# Editing a minibinder against a Rhizobium PAS domain-containing protein

The binder covers a largely helical surface of the target, a PAS domain-containing protein from Rhizobium. Exposed hydrophobic side chains there lie among charged ones, with loops and short stretches of strand along the border. The starting design is a helical minibinder of 94 residues that meets this surface mainly through its first two helices and the loop between them.

Target sequence: MMSRLYFEPSKRELPTREAGTYSWNLATNTVMASASVAQLFDLPPDRVRCGLPIERFIEKVHADDRGAVARAIHEAIISGSPYQQTYRLIDGEGKATRVMEYGQCFRDPAGTPSQYAGMIFPVSNATPDCPSTALLRLCQTAQNAAESANNHPVSQLLELAVASLTLPEAVPMTAVVTRH

Starting binder sequence: SEIFKLLEKEVDDAFKVKLTLRLIIVLFVLGMKDAKEKIKKEGGSEEDEKKLKEIFKKFVEKLKAKGYSEEEIKKKFEEYPDFYEDYKEVLEEE

All structures and binding changes described here are computed by a model that assesses predicted interfaces, and none is measured. Each round alters the running best, initially the starting design, and is compared with it.

## 1. D13E

The edit D13E, in the binder's first helix, raises predicted affinity by a large margin. The aspartate only grazes target H74 and I78, whereas the glutamate, longer by one methylene, forms a hydrogen bond with H74. The added reach plausibly outweighs the cost of bringing a negative charge near target E75.

The second helix also adjusts, so the gain may be spread across the interface. Binder L23 and L27 now rest against target I77, and binder E37 forms a salt bridge with target R66, while binder L27 and L30 lose touch with target H74 and I58, respectively. This variant becomes the running best.

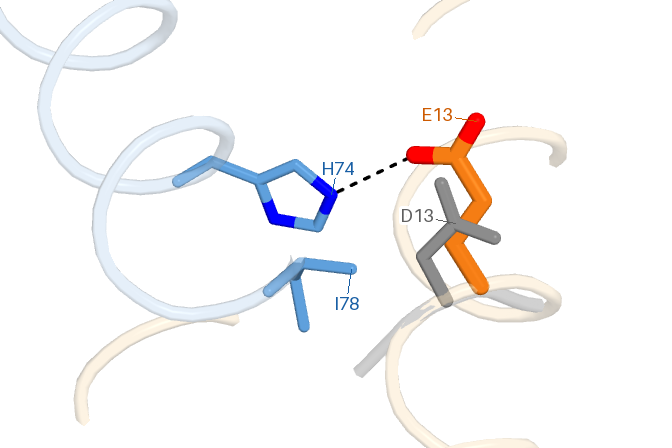
D13E is shown beside target H74 and I78, with the old side chain in gray, the new one in orange and the target's residues in blue. These views use one predicted model apiece and draw its polar contacts as dashes; the text goes by what most predictions agree on, which may be fewer bonds.

## 2. V17K and T20V

With V17K and T20V, both in the loop after the binder's first helix, predicted affinity falls sharply. Binder V17 lies against target I78, but the lysine finds no lasting partner. T20 only brushes target T112, while its valine replacement meets target V154, with the binder now in a different pose.

Swapping a small hydrophobic group for a charged one beside an isoleucine could remove a useful anchor, although the effects of the two edits cannot be separated. Neither is kept.

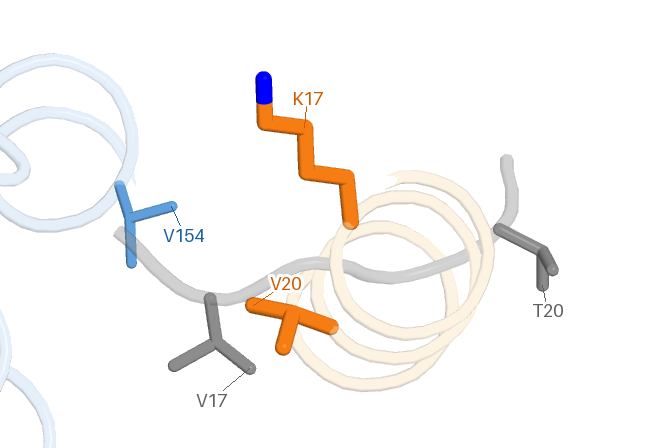
T20V and V17K are shown with target V154, with the old binder laid onto the new pose.

## 3. A14F and K18E

A variant combining A14F in the first helix with K18E in the following loop scores far below the running best. Binder A14 makes only marginal contact with target H74 and I78, as does K18 with target A110, T112 and P113. After the edits, the model cannot place the binder reliably.

A phenyl ring may be too large for the space beside the target helix, or the charge reversal may unsettle the binder's loop. Either could be responsible, and both edits are dropped.

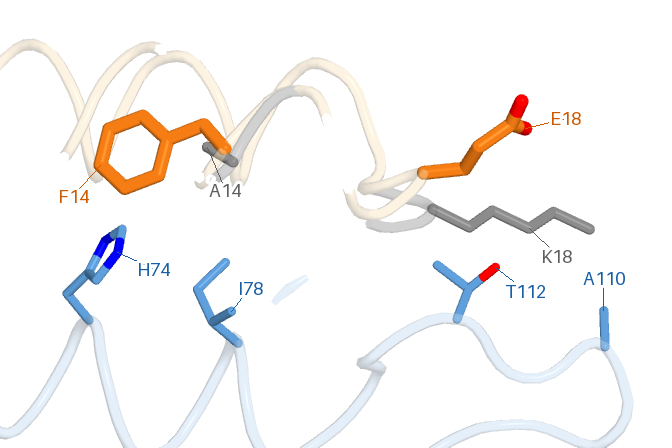
K18E and A14F are shown near target H74, I78, A110 and T112, with the variant laid onto the earlier design's pose.

## 4. L27I and E37Q

Predicted affinity decreases steeply when L27I and E37Q are made together in the second helix. In the running best, binder L27 sits against target I77 and binder E37 pairs with target R66. The variant has no dependable bound arrangement from which to read new contacts.

Isoleucine branches closer to the backbone than leucine and may fit the hydrophobic patch less well, while glutamine lacks the charge needed for a salt bridge. The blame cannot be divided, and L27 and E37 stay.

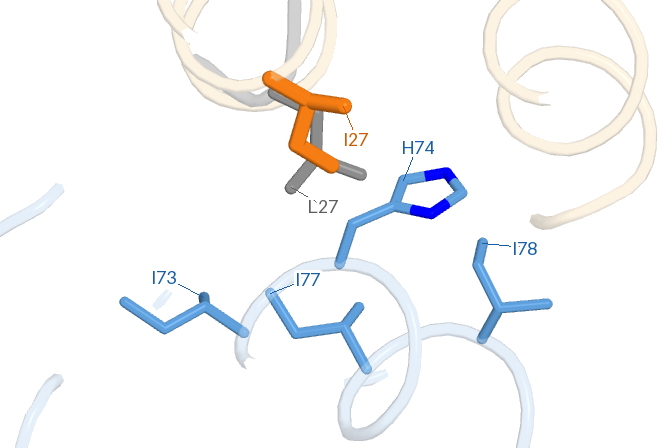
L27I is shown with target I73, H74, I77 and I78.

## 5. G31L

The modelled interface improves with G31L, in the binder's second helix. Glycine has no side chain and makes no persistent contact here, but leucine reaches target A70, R71 and H74. It appears to fill a vacant space, covering the alanine and the nonpolar portions of its larger neighbours. Leucine also favors a helix more than glycine does, which may help.

Elsewhere, binder L30 regains target I58, and binder E10 gains a backbone hydrogen bond with target H74. G31L joins D13E in the running best.

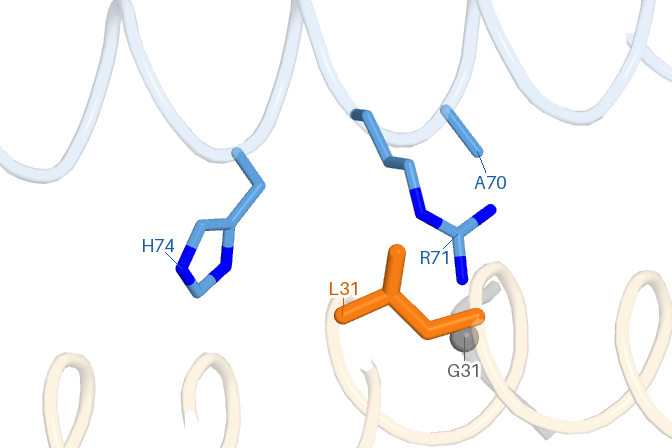
G31L is shown with target A70, R71 and H74.

## 6. A14I

The binder carrying A14I in its first helix is predicted to bind much worse. Despite its size, isoleucine still only skims target H74 and I78, as alanine does. Meanwhile, binder L31 loses its contacts with target A70 and R71.

The bulkier residue seems to disturb neighbouring packing without adding any of its own. That reading also fits the phenylalanine variant of round 3, although a second edit is present there. A14 is retained.

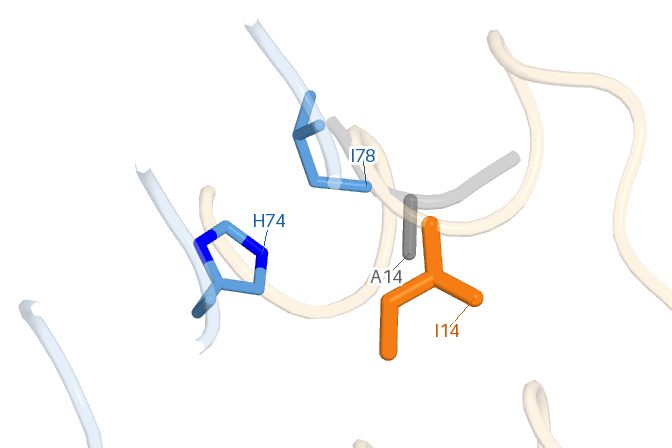
A14I is shown with target H74 and I78.

## 7. T20D and D34A

Pairing T20D in the loop with D34A in the second helix produces a large fall in predicted affinity. Beforehand, binder T20 lightly touches target T112, and binder D34 lies against target G67 while forming a salt bridge with R71. Afterwards, the binder's position on the target is uncertain.

The pair adds a charge to the loop and removes one from the helix, and this round alone cannot show which matters more. The running best is unchanged.

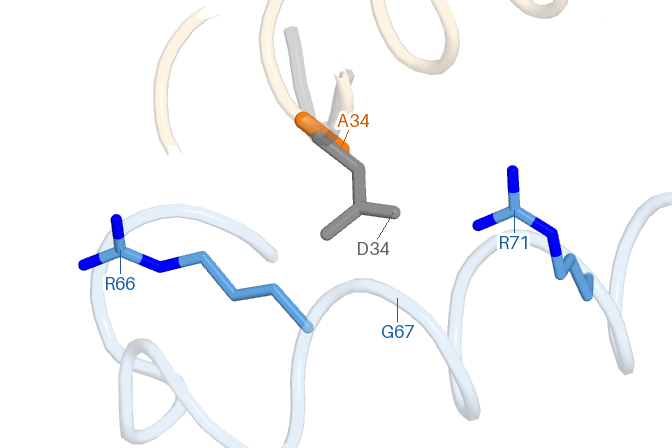
D34A is shown near target R66, G67 and R71, with the variant laid onto the earlier design's pose.

## 8. E10Q

Predicted affinity falls with E10Q, in the first helix. Glutamine preserves the glutamate's packing against target R71 and H74 and the backbone hydrogen bond with H74, but loses the salt bridge to R71. A new hydrogen bond from binder D34 to the backbone of target G67 does not make up the difference.

Because the two side chains have nearly the same shape, the result suggests that negative charge is useful beside this arginine. The glutamate stays.

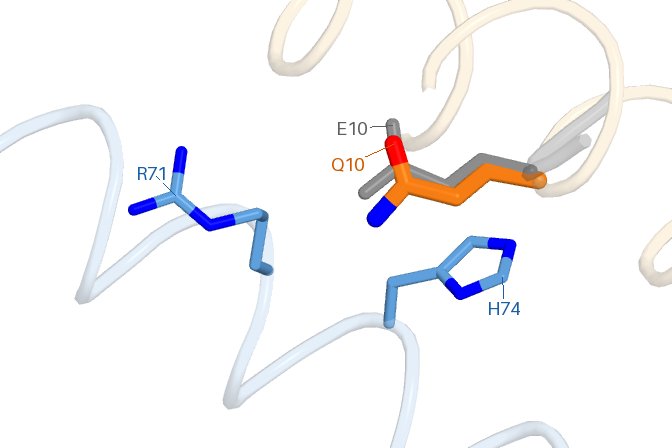
E10Q is shown with target R71 and H74.

## 9. V17I and D34A

Together, V17I in the loop and D34A in the second helix leave predicted affinity about level. Isoleucine meets target I78 just as valine does. Alanine gives up the aspartate's salt bridge with target R71 and only grazes R66 and G67. Binder L6 also loses contact with R71, while the positive charge of binder K38 no longer sits close to that arginine.

Lost attraction and relieved repulsion may roughly cancel. The tolerance of D34A here points toward T20D as the likelier problem in round 7, though that edit is never tested alone. This variant is not adopted.

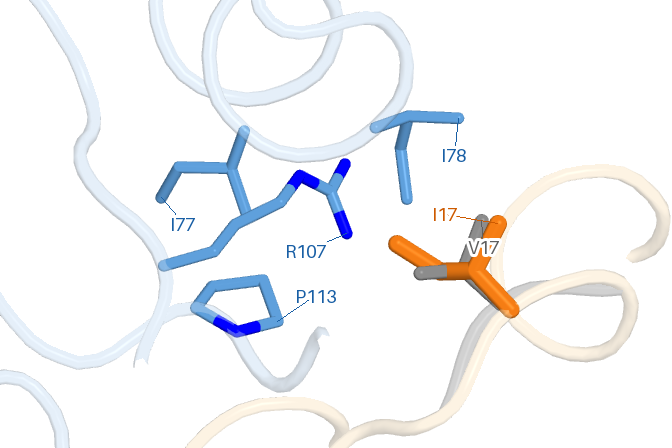
V17I is shown with target I77, I78, R107 and P113.

## 10. K50E

K50E, in the binder's third helix, scores below the running best. Neither the lysine nor the glutamate makes sustained contact with the target, so the contacts do not explain the decrease. An effect on the binder's own fold or overall charge is possible, and K50 is kept.

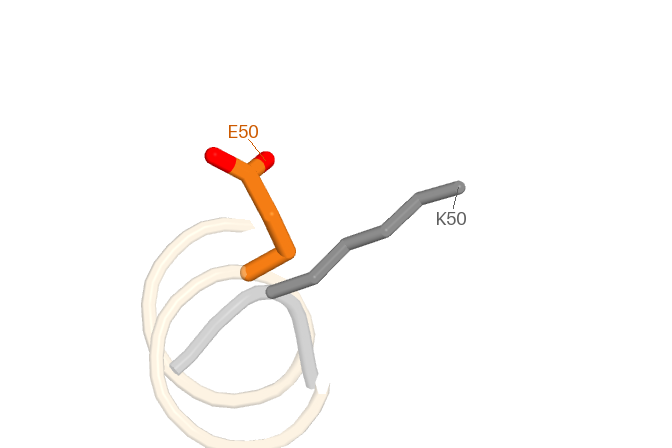
K50E is shown with no target residue close enough to be drawn.

## 11. L23Q

The modelled interface deteriorates severely with L23Q, near the start of the second helix. Binder L23 nestles against target L26 and I77, linking a target loop to the target helix. With glutamine in its place, no reliable binding pose emerges.

A polar amide is a poor match for two aliphatic side chains, since burying it sacrifices hydrogen bonds to water. This single edit suggests that L23 is a central hydrophobic anchor, and the leucine remains.

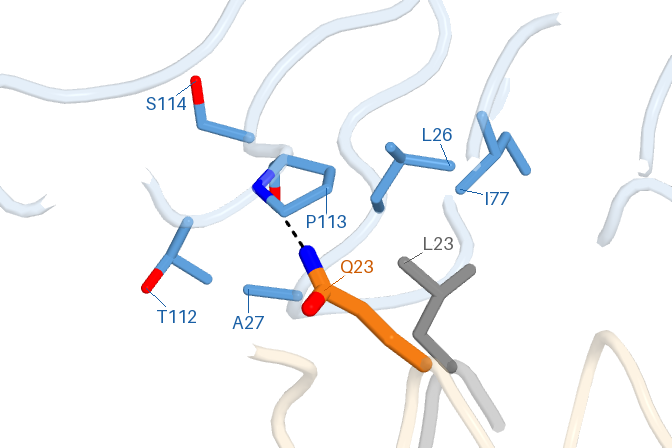
L23Q is shown with target L26, A27, I77, T112, P113 and S114.

## 12. K53R

Predicted affinity is essentially unchanged by K53R, in the third helix. Neither side chain engages the target consistently, and both are long and positively charged. A conservative exchange away from the interface would be expected to matter little. The running best keeps its lysine.

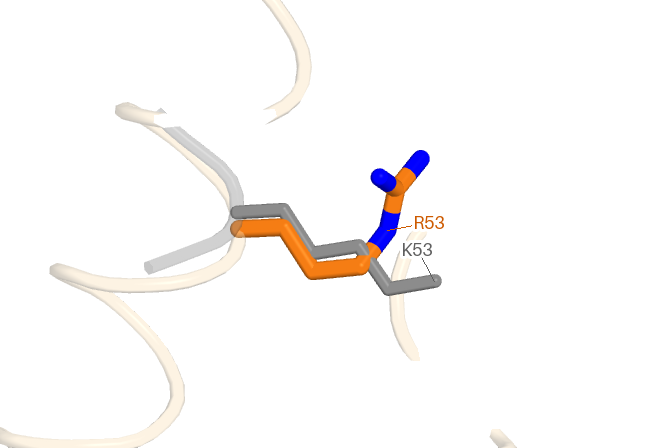
K53R is shown with no target residue near enough to appear.

## 13. K33R and D34A

Predicted affinity increases with the neighbouring edits K33R and D34A in the second helix. Arginine, like the lysine before it, makes only glancing contact with target E55. At binder position 34, contact with target G67 and the salt bridge to R71 give way to alanine packing against target R66. Binder E37 also packs against R66, and binder K38 is no longer close to the like charge of R71.

The helix may settle more comfortably against R66. However, D34A also appears in variants with unchanged or much lower predicted affinity, and K33R is never tested alone, so the credit belongs to the pair. Both edits are carried forward.

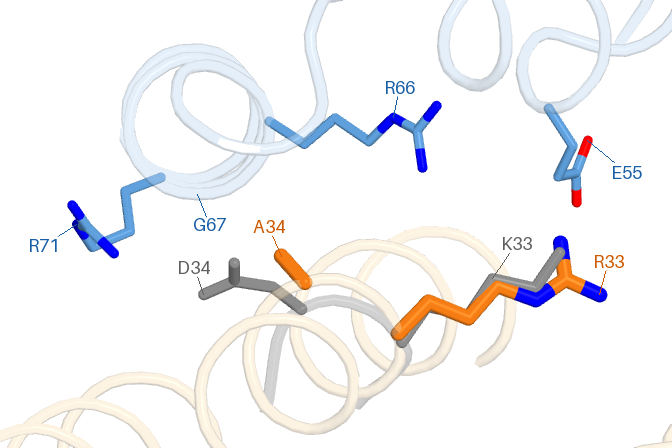
D34A and K33R are shown with target E55, R66, G67 and R71.

## 14. R22W

R22W, in the second helix, lowers predicted affinity substantially. Binder R22 donates a hydrogen bond to the backbone of target A27 and lies along T28 and N29. Tryptophan retains only the contact with N29.

This polar edge of the site appears to suit a long, flexible hydrogen-bond donor better than a rigid aromatic ring. The arginine is retained.

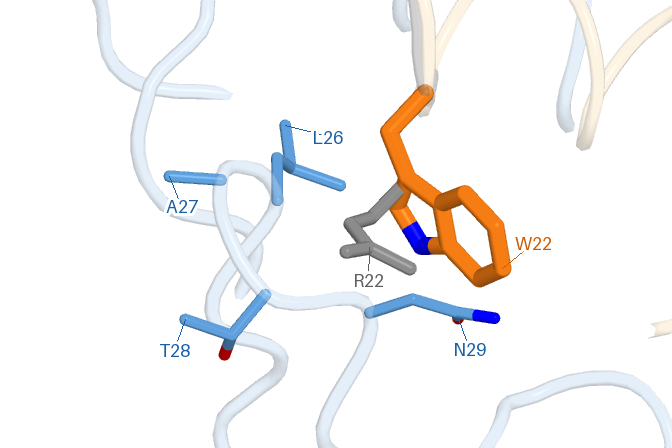
R22W is shown with target L26, A27, T28 and N29.

## 15. E10D and V17I

The combination of E10D in the first helix and V17I in the loop scores about the same as the running best. Aspartate keeps the packing and backbone hydrogen bond with target H74, and forms a salt bridge with R71 where the glutamate at this stage only packs against it. Isoleucine preserves the valine's contacts with target I78 and P113. Binder K9, however, now lies near the like charge of R71.

Both edits conserve the chemistry of their positions, which may explain the level result. Neither is adopted.

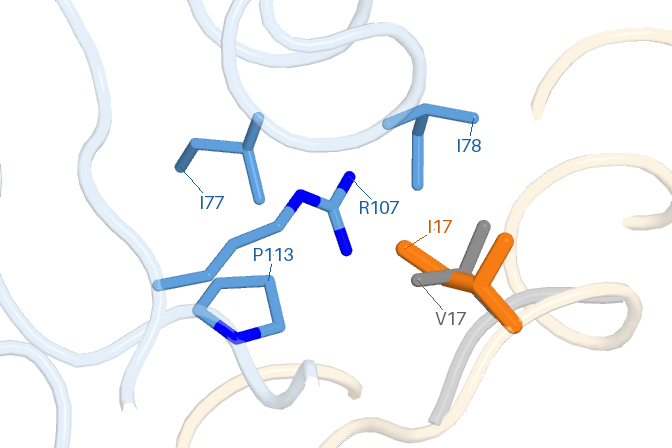
V17I is shown with target I77, I78, R107 and P113.

## The final design

The best design overall is the one from round 13, carrying D13E, G31L, K33R and D34A. It is predicted to bind far better than the starting design, and its interface is modelled with confidence.

Final binder sequence: SEIFKLLEKEVDEAFKVKLTLRLIIVLFVLLMRAAKEKIKKEGGSEEDEKKLKEIFKKFVEKLKAKGYSEEEIKKKFEEYPDFYEDYKEVLEEE

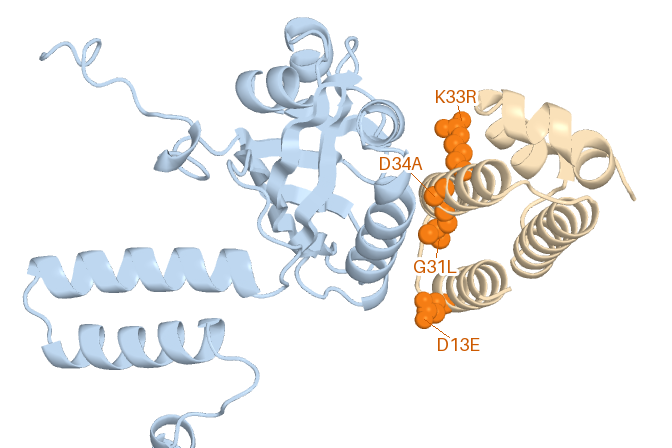
The final complex is shown with the target in pale blue, the binder in pale orange and the side chains that differ from the start as orange spheres.

## What the predictions favor against this target

The predictions favor a hydrophobic face on the binder's second helix. Binder L23 covers target L26 and I77, L27 meets H74 and I77, L30 meets I54 and I58, and L31 fills the space by A70, R71 and H74. Single edits support leucine at positions 23 and 31 most directly. In the binder's loop, valine or isoleucine at position 17 suits target I78 and P113.

Around this core, the model prefers an acidic residue at binder position 10 near target R71, and glutamate at 13 to reach H74, a contact that ends as packing rather than a hydrogen bond. Arginine at 22 suits the target's A27 backbone, and R33 with A34 is favored as a pair. Binder E37, K41 and Y80 make polar contacts with target R66, D64 and E55, respectively, though none is tested alone.

The changes to avoid, according to the predictions, are a polar residue at binder position 23, bulk at 14, tryptophan at 22, loss of the charge at 10 and, for unclear reasons, glutamate at 50. New or reversed charges in the loop at 17, 18 and 20 also warrant caution, although each is tested only alongside another edit.